# Editing a nanobody against an ArnR1-like winged helix domain

The target was an ArnR1-like winged helix-turn-helix domain-containing protein from Parachlamydia, possibly just one domain of it: MSRAKTKDERFMIAVYEEVQDDFDREVDRYEMGNRIGLQSRGVDAICNMLIQANFLKKRSPLTVSLTENGKNLVLRVLQE

The starting binder was this nanobody (VHH): QVQLVESGGGLVQAGGSLRLSCAASGRTSRLIGMGWFRQAPGKEREFVAAINLEIGITYYADSVKGRFTISRDNAKNTVYLQMNSLKPEDTAVYYCAARVSFSFDYDDESLVDYWGQGTQVTVSS

A model of the two together, with the target as the first chain:
């Protein structure tokens, strides 16, 4: 039985689901935050930390893409 | 599933140092974070320090920044808290904490999945 996900996990899952099999795809960070109910400041804080941790890569001022570490994190979280 | 055992507590004079250890055993491969909380008599338990076991990023409460250092062994099964420049207000029971959830809310006790039994640290003036 899966456990409740944290907001950081839910953000990463949203990115993972949006890119589907195209892991080089850029996604709008605020669109992903909106899907999980985060305000813009919350999105900026989470994204900055996820980029520093190399789970996401900044592609433009508004967009991010998934790193290999980020993909592996999501796959691990989804197995929980 | 996971057991945490703290060691290294004791009595020390103000200005001194102590090193706490927390050894994790059991299904430790699930752990993504480990850290330390502390509780002084009559006070609520408070965050001290945490480390992400996958990437090694560390976090500290403002009250201990620059004095305490959290680290881990190569196997990621043991974490250490080096406590320098100790003050009487650092006197507390120190609890090891571990989590399986990924979160940047490193000070959120509700995300802790496993707690140790605690080790007493007493700093005399």
């Amino acid at each position: 039985m899966s456990r409740a996900k944290t907001k950081d996990e839910r953000f990463m899952i949203a990115v993972y689901e949006e890119v589907q099999d195209d892991f080089d795809r850029e996604v709008d960070r605020y669109e992903m935050g909106n899907r999980i109910g985060l305000q813009s400041r919350g999105v900026d804080a989470i994204c900055n930390m996820l980029i520093q941790a190399n789970f996401l890569k900044k592609r433009s001022p508004l967009t991010v893409s998934l790193t290999e570490n980020g993909k592996n994190l999501v796959l691990r979280v989804l197995q929980e | 599933q996971v057991q945490l055992v703290e060691s290294g507590g004791g009595l020390v004079q103000a200005g001194g140092s102590l090193r706490l250890s927390c050894a994790a055993s059991g299904r430790t491969s699930r752990l993504i974070g480990m850290g330390w909380f502390r509780q002084a008599p009559g006070k609520e338990r408070e965050f001290v320090a945490a480390i992400n076991l996958e990437i090694g990023i560390t976090y500290y409460a403002d009250s201990v920044k620059g004095r305490f250092t959290i680290s881990r062994d190569n196997a990621k099964n043991t974490v250490y808290l080096q406590m320098n420049s100790l003050k009487p207000e650092d006197t507390a029971v120190y609890y090891c904490a571990a989590r399986v959830s990924f979160s940047f809310d490193y000070d959120d006790e509700s995300l802790v999945d496993y707690w140790g039994q605690g080790t007493q640290v007493t700093v005399s003036s």

Residues are numbered sequentially along each chain, without an antibody numbering scheme. All structures and binding outcomes here were computed, and none was measured.

The site combined a polar stretch near the target's N-terminus (Arg3, Thr6, Lys7, Asp8, Glu9), a hydrophobic patch (Met49, Leu50, Ala53, Phe55, Leu73) and a charged edge (Arg76, Glu80). The binder's CDR3 ran along the polar stretch and set Phe102 and Phe104 against the patch, while CDR1 and CDR2 reached the charged edge.

## Candidate 1: I32K

The binder's Ile32, in CDR1, only grazed target Leu73 and Arg76. The predicted effect of I32K was to weaken binding greatly, and no reliable pose emerged. A positive charge beside Arg76 may have been hard to accommodate in this version of the binder.

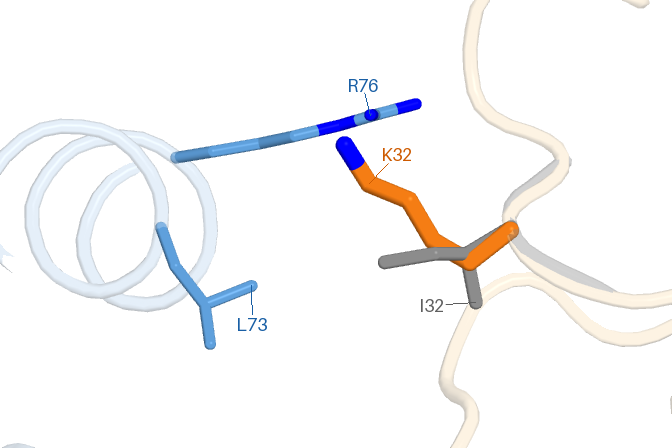
I32K overlaid on the earlier pose near target Leu73 and Arg76, with the old side chain gray, the new one orange and target residues blue. Each close-up shows one of several predicted models, with close polar atoms joined by dashes; a bond that most other predictions lack is treated as absent in the text.

## Candidate 2: S101P

Ser101, in the binder's CDR3, hydrogen-bonded to target Arg3. Computationally, the binder carrying S101P bound far less favorably than the starting design. Its placement was uncertain. Proline lacks a hydroxyl and restricts the backbone, and either could have mattered in this setting.

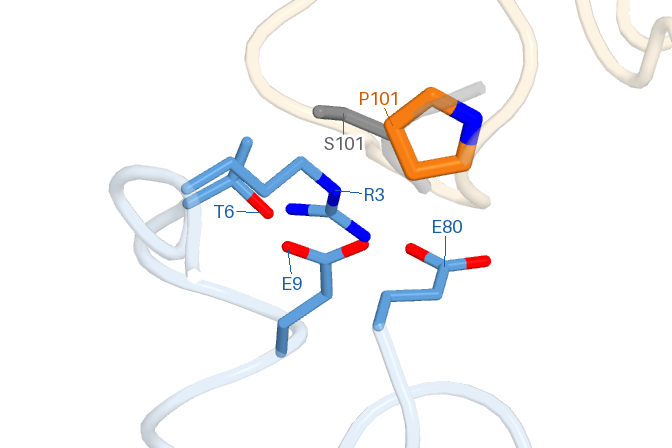
S101P with target Arg3, Thr6, Glu9 and Glu80.

## Candidate 3: V112Y

The binder's Val112, in CDR3, had no lasting contact with the target. In models of the complex, the V112Y variant bound about as well as the starting design, which stayed in place. Tyrosine also made no steady contact, and binder Ser101 lost its hydrogen bond to target Arg3 at no evident cost.

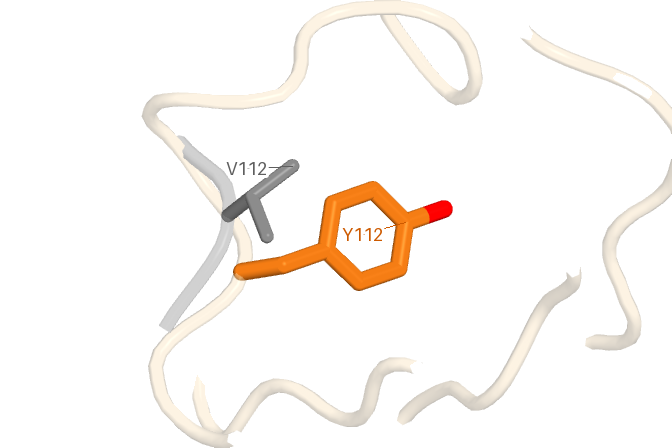
V112Y, with no target residue close enough to draw.

## Candidate 4: I32D+S103R+F104K

Binder Ile32 brushed target Leu73 and Arg76, while Ser103 rested on target Thr6 and hydrogen-bonded to Asp8. Binder Phe104 lay against target Asp8, Met49, Leu50 and Ala53, its backbone also bonding to Asp8. When these edits were applied, binding was expected to weaken sharply. No dependable pose was found. Putting lysine on a hydrophobic patch was a plausible cause, but the three new charges could not be judged separately.

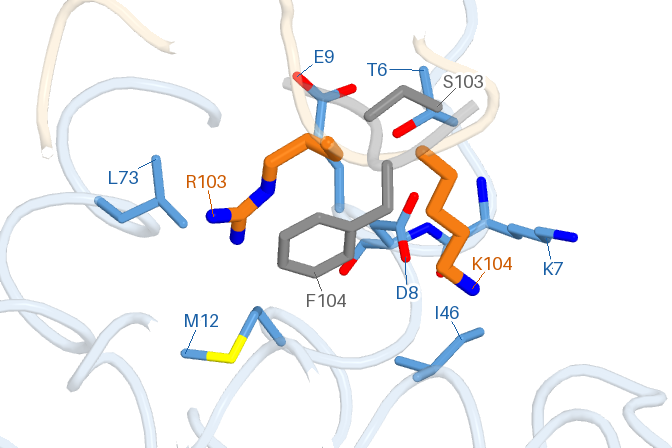
F104K and S103R overlaid on the earlier pose near target Thr6, Lys7, Asp8 and Ile46.

## Candidate 5: E54M

The binder's Glu54, in CDR2, formed a salt bridge with target Arg76. With E54M, the modelled binder held the target more firmly, and this became the best design so far. Methionine packed against target Asn72 and Leu73, while binder Ser101 lost its hydrogen bond to target Arg3. Salt bridges near water often contribute little, so covering Leu73 with a flexible nonpolar chain was probably worth more.

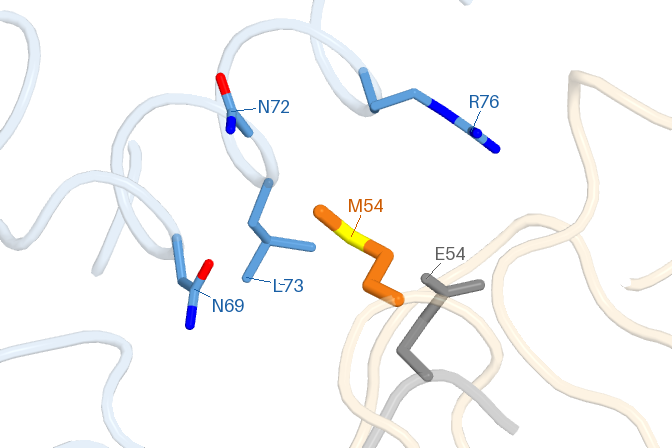
E54M with target Asn69, Asn72, Leu73 and Arg76.

## Candidate 6: V112Y

Binder Val112 still had no steady target partner. The predicted effect of V112Y was to leave binding much as it was, and the edit was not kept. Binder Met54 gained contact with target Arg76, but the tyrosine itself remained outside the interface, which likely explains the indifference.

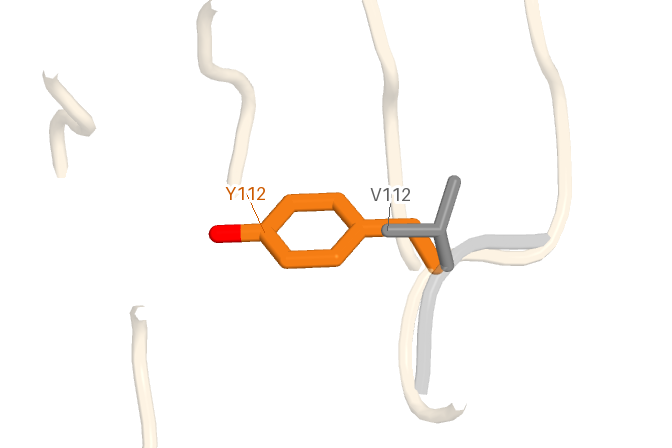
V112Y, with no target residue within drawing range.

## Candidate 7: S101P

Binder Ser101 now only skimmed target Arg3, Thr6 and Glu9. Computationally, the binder carrying S101P bound comparably to the best design so far, which was retained. Proline packed against target Arg3 and binder Met54 reached target Arg76, while binder Val100 lost a backbone hydrogen bond to Arg3. With the serine's own hydrogen bond already gone, replacing it may have cost less than before.

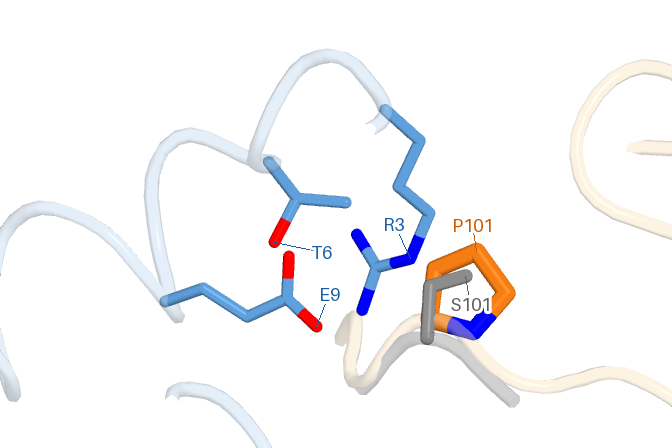
S101P with target Arg3, Thr6 and Glu9.

## Candidate 8: R30S

The binder's Arg30, in CDR1, had by now only slight contact with target Arg76 and Glu80. In models of the complex, the R30S variant bound far less favorably than the best design so far and had no convincing pose. Such faint contacts did not explain so large a loss.

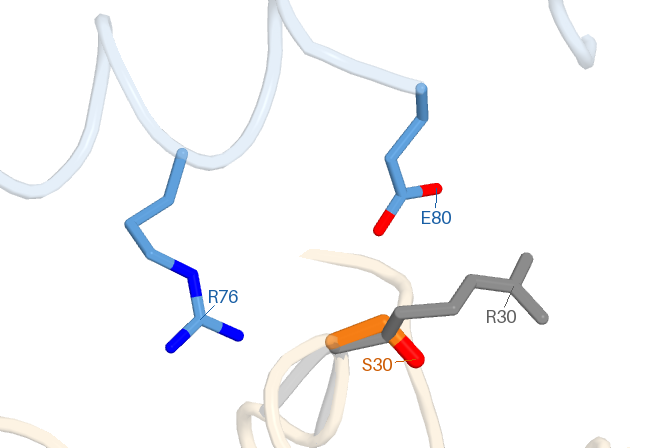
R30S overlaid on the earlier pose near target Arg76 and Glu80.

## Candidate 9: S101E

Binder Ser101 lightly touched target Arg3, Thr6 and Glu9. When S101E was applied, binding was expected to weaken greatly. The complex could not be placed with confidence. Glutamate might have paired with target Arg3, but repulsion from Glu9 or simple crowding may have prevailed.

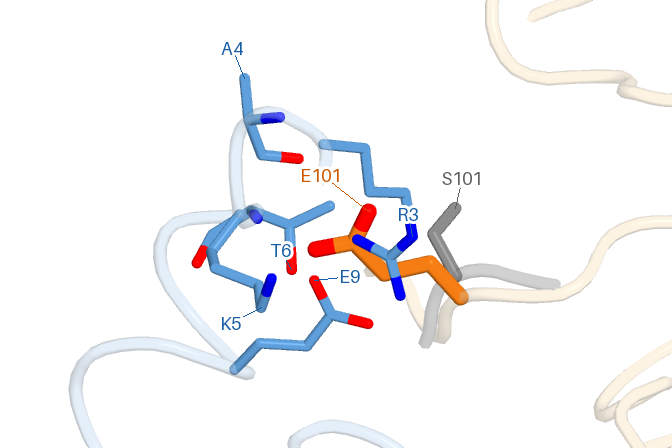
S101E overlaid on the earlier pose near target Arg3, Lys5, Thr6 and Glu9.

## Candidate 10: S103R

Binder Ser103, between the two CDR3 phenylalanines, sat against target Thr6. With S103R, the binder was predicted to hold the target far less firmly, and its pose was unresolved. Arginine was probably too long for this spot, and its charge would have been near target Lys7.

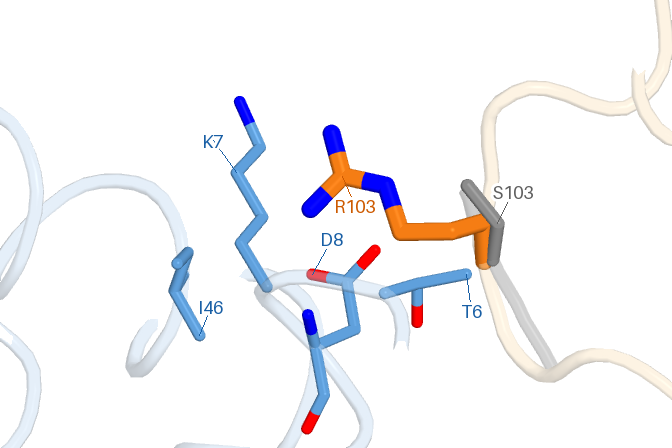
S103R overlaid on the earlier pose near target Thr6, Lys7, Asp8 and Ile46.

## Candidate 11: I55R+V100Q+S103K

Binder Ile55, in CDR2, packed against target Ala53, Phe55 and Asn69. In CDR3, Val100 met target Arg3 through packing and a backbone hydrogen bond, and Ser103 touched target Thr6. The computed effect of the three edits was to weaken binding severely, leaving no reliable pose. Two nonpolar side chains had turned polar and position 103 had again grown long and positive, so any of them could have contributed.

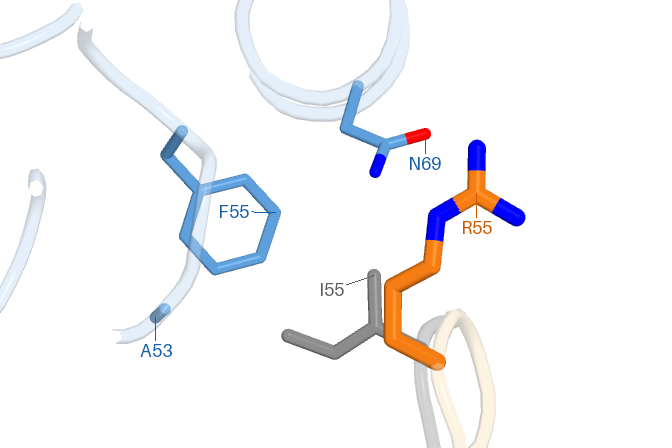
I55R overlaid on the earlier pose near target Ala53, Phe55 and Asn69.

## Candidate 12: I32K+S101P+V112Y

Binder Ile32 now packed against target Arg76, Ser101 grazed target Arg3, Thr6 and Glu9, and Val112 had no steady contact. Computationally, the binder carrying these edits bound more favorably than the best design so far and replaced it, with Met54 carried along.

Lys32 packed on target Leu73 and formed a salt bridge with Glu80, despite the like charges of Arg3 and Arg76 nearby. Pro101 lay against target Arg3, and Tyr112 stayed clear. Binder Asp105 gained a salt bridge to target Lys7, while binder Ile57 left target Ala53 and Val100 lost its backbone bond to Arg3. None of the three edits had helped alone, and I32K had done harm in the starting design, so their value seemed to depend on one another or on Met54.

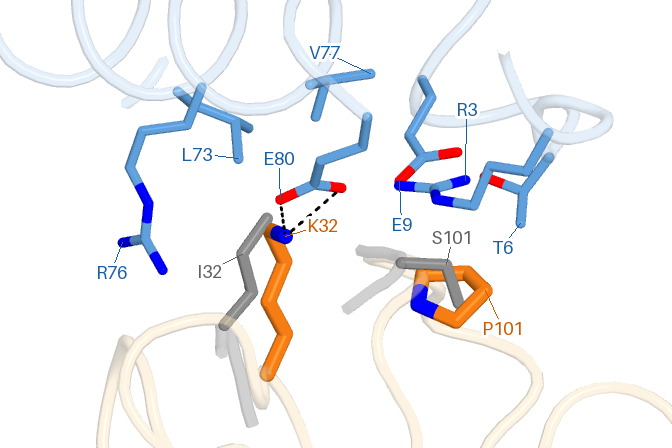
I32K and S101P with target Arg3, Leu73, Arg76 and Glu80.

## Candidate 13: F102Y

Binder Phe102 packed against target Asp8, Glu9, Phe55 and Leu73, and its backbone hydrogen-bonded to Thr6 and Glu9. In models of the complex, the F102Y variant bound less favorably than the best design so far. Tyrosine kept the backbone bonds but lost contact with Asp8, and binder Ile55 parted from target Phe55. The added hydroxyl probably fitted this partly hydrophobic pocket poorly.

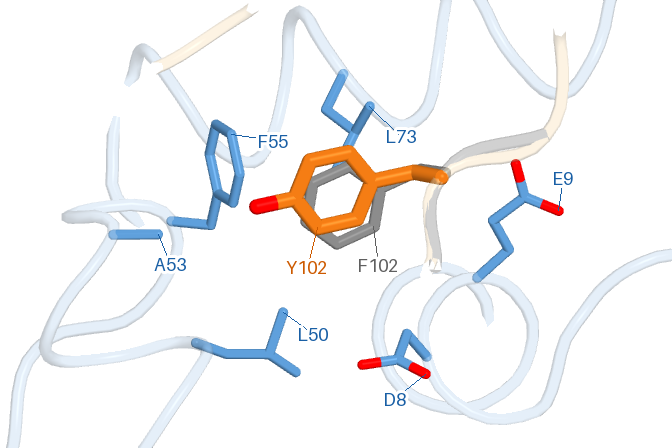
F102Y with target Asp8, Glu9, Phe55 and Leu73.

## Candidate 14: S29Q+I55Q+F102W

Binder Ser29, in CDR1, made a backbone hydrogen bond to target Arg76. Binder Ile55 covered target Ala53 and Phe55, and Phe102 occupied the pocket beside them. When these edits were applied, binding was expected to weaken greatly.

Gln29 kept the backbone bond, Gln55 touched target Phe55 and hydrogen-bonded to the Ala53 backbone, and Trp102 additionally reached target Leu50 and Ala53. Binder Asp105, however, lost its salt bridge to target Lys7 and moved away from Asp8. The larger ring may have shifted CDR3, or glutamine may have suited the patch poorly, but neither was tested alone.

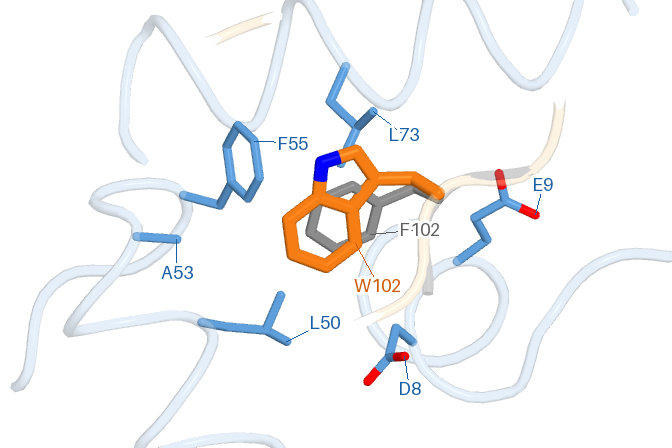
F102W with target Asp8, Glu9, Leu50, Ala53, Phe55 and Leu73.

## Candidate 15: P101S

Binder Pro101 packed against target Arg3, and this edit restored the original serine. With P101S, the modelled binder held the target less firmly, so proline stayed. Serine merely brushed target Arg3, Thr6 and Glu9. The reversal isolated a contribution from proline in this background, perhaps through packing or a stiffer loop.

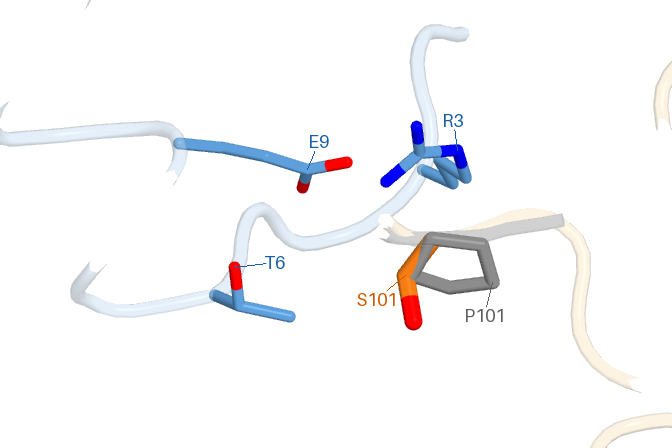
P101S with target Arg3, Thr6 and Glu9.

## Candidate 16: D105T

The binder's Asp105, in CDR3, formed a salt bridge with target Lys7 while lying near the like-charged Asp8. The predicted effect of D105T was to weaken binding. Threonine made no lasting contact, and binder Met54 shifted from target Leu73 to Arg76. The attraction to Lys7 had apparently outweighed the repulsion from Asp8.

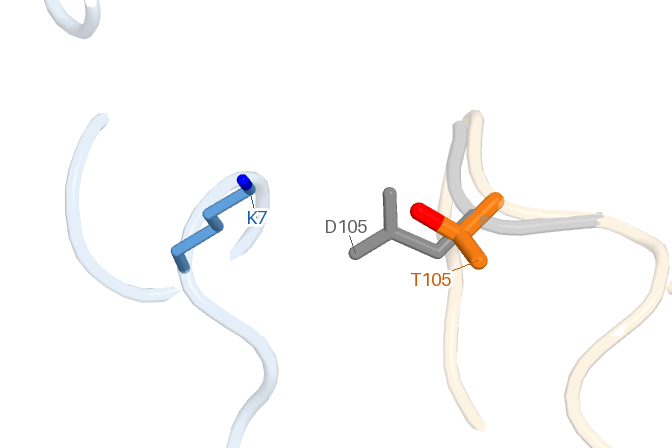
D105T with target Lys7.

## Candidate 17: S103K

Binder Ser103 still rested on target Thr6. Computationally, the binder carrying S103K bound far less favorably than the best design so far, with no trustworthy pose. This matched the arginine result and suggested that a long, positive side chain did not fit here, whether because of size or charge.

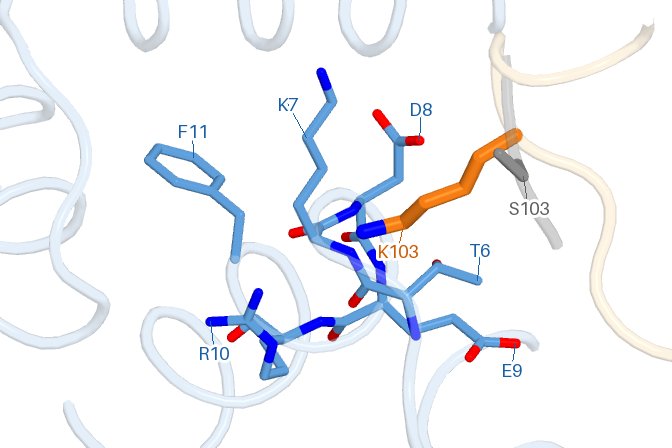
S103K overlaid on the earlier pose near target Thr6, Lys7, Asp8 and Glu9.

## Candidate 18: K32V+M54W+P101Q

Binder Lys32 paired with target Glu80 and, like Met54, touched target Leu73, while binder Pro101 lay against target Arg3. In models of the complex, this variant bound far less favorably than the best design so far. No firm pose emerged. Losing the salt bridge, crowding Leu73 with tryptophan and loosening CDR3 were all possible causes.

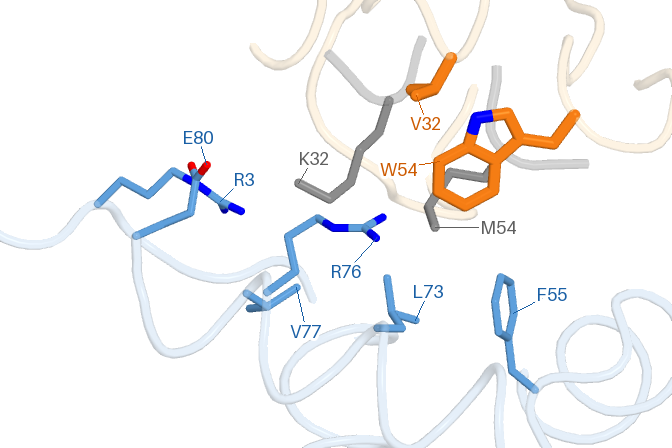
K32V and M54W with target Phe55, Leu73, Arg76 and Glu80.

## The resulting design

The best design overall was candidate 12, carrying I32K+E54M+S101P+V112Y. It was predicted to bind far better than the start, with a confidently modelled interface.

Its sequence was: QVQLVESGGGLVQAGGSLRLSCAASGRTSRLKGMGWFRQAPGKEREFVAAINLMIGITYYADSVKGRFTISRDNAKNTVYLQMNSLKPEDTAVYYCAARVPFSFDYDDESLYDYWGQGTQVTVSS

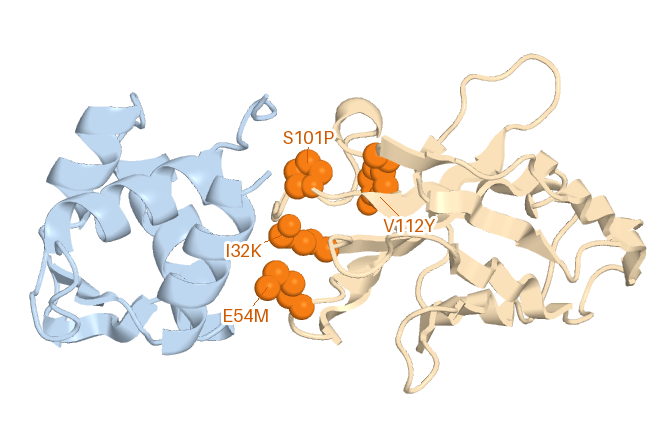
The final complex, with the target pale blue, the binder pale orange and side chains that differ from the start as orange spheres.

## What the target wanted from a binder

The predictions favored a CDR3 whose backbone hydrogen-bonded to target Thr6, Asp8 and Glu9, with phenylalanines at binder positions 102 and 104 on the hydrophobic patch. Between them, position 103 suited a small serine, and Asp105 supplied a partner for target Lys7.

In CDR2, the models preferred methionine to glutamate at position 54, beside target Leu73, and kept Ile55 against target Ala53 and Phe55. In CDR1, the backbone of Ser29 held target Arg76, and Arg30 was worth keeping despite its faint contacts. Lys32, facing target Glu80, and Pro101, against target Arg3, were favored only in the combined design. Position 112 appeared to matter little.

The edits to avoid, by these predictions, were arginine or lysine at binder position 103, glutamate at 101, tyrosine at 102, serine at 30 and threonine at 105. Polar replacements at 55 and 104 and tryptophan at 54 or 102 were also suspect, though each was tried only alongside other edits.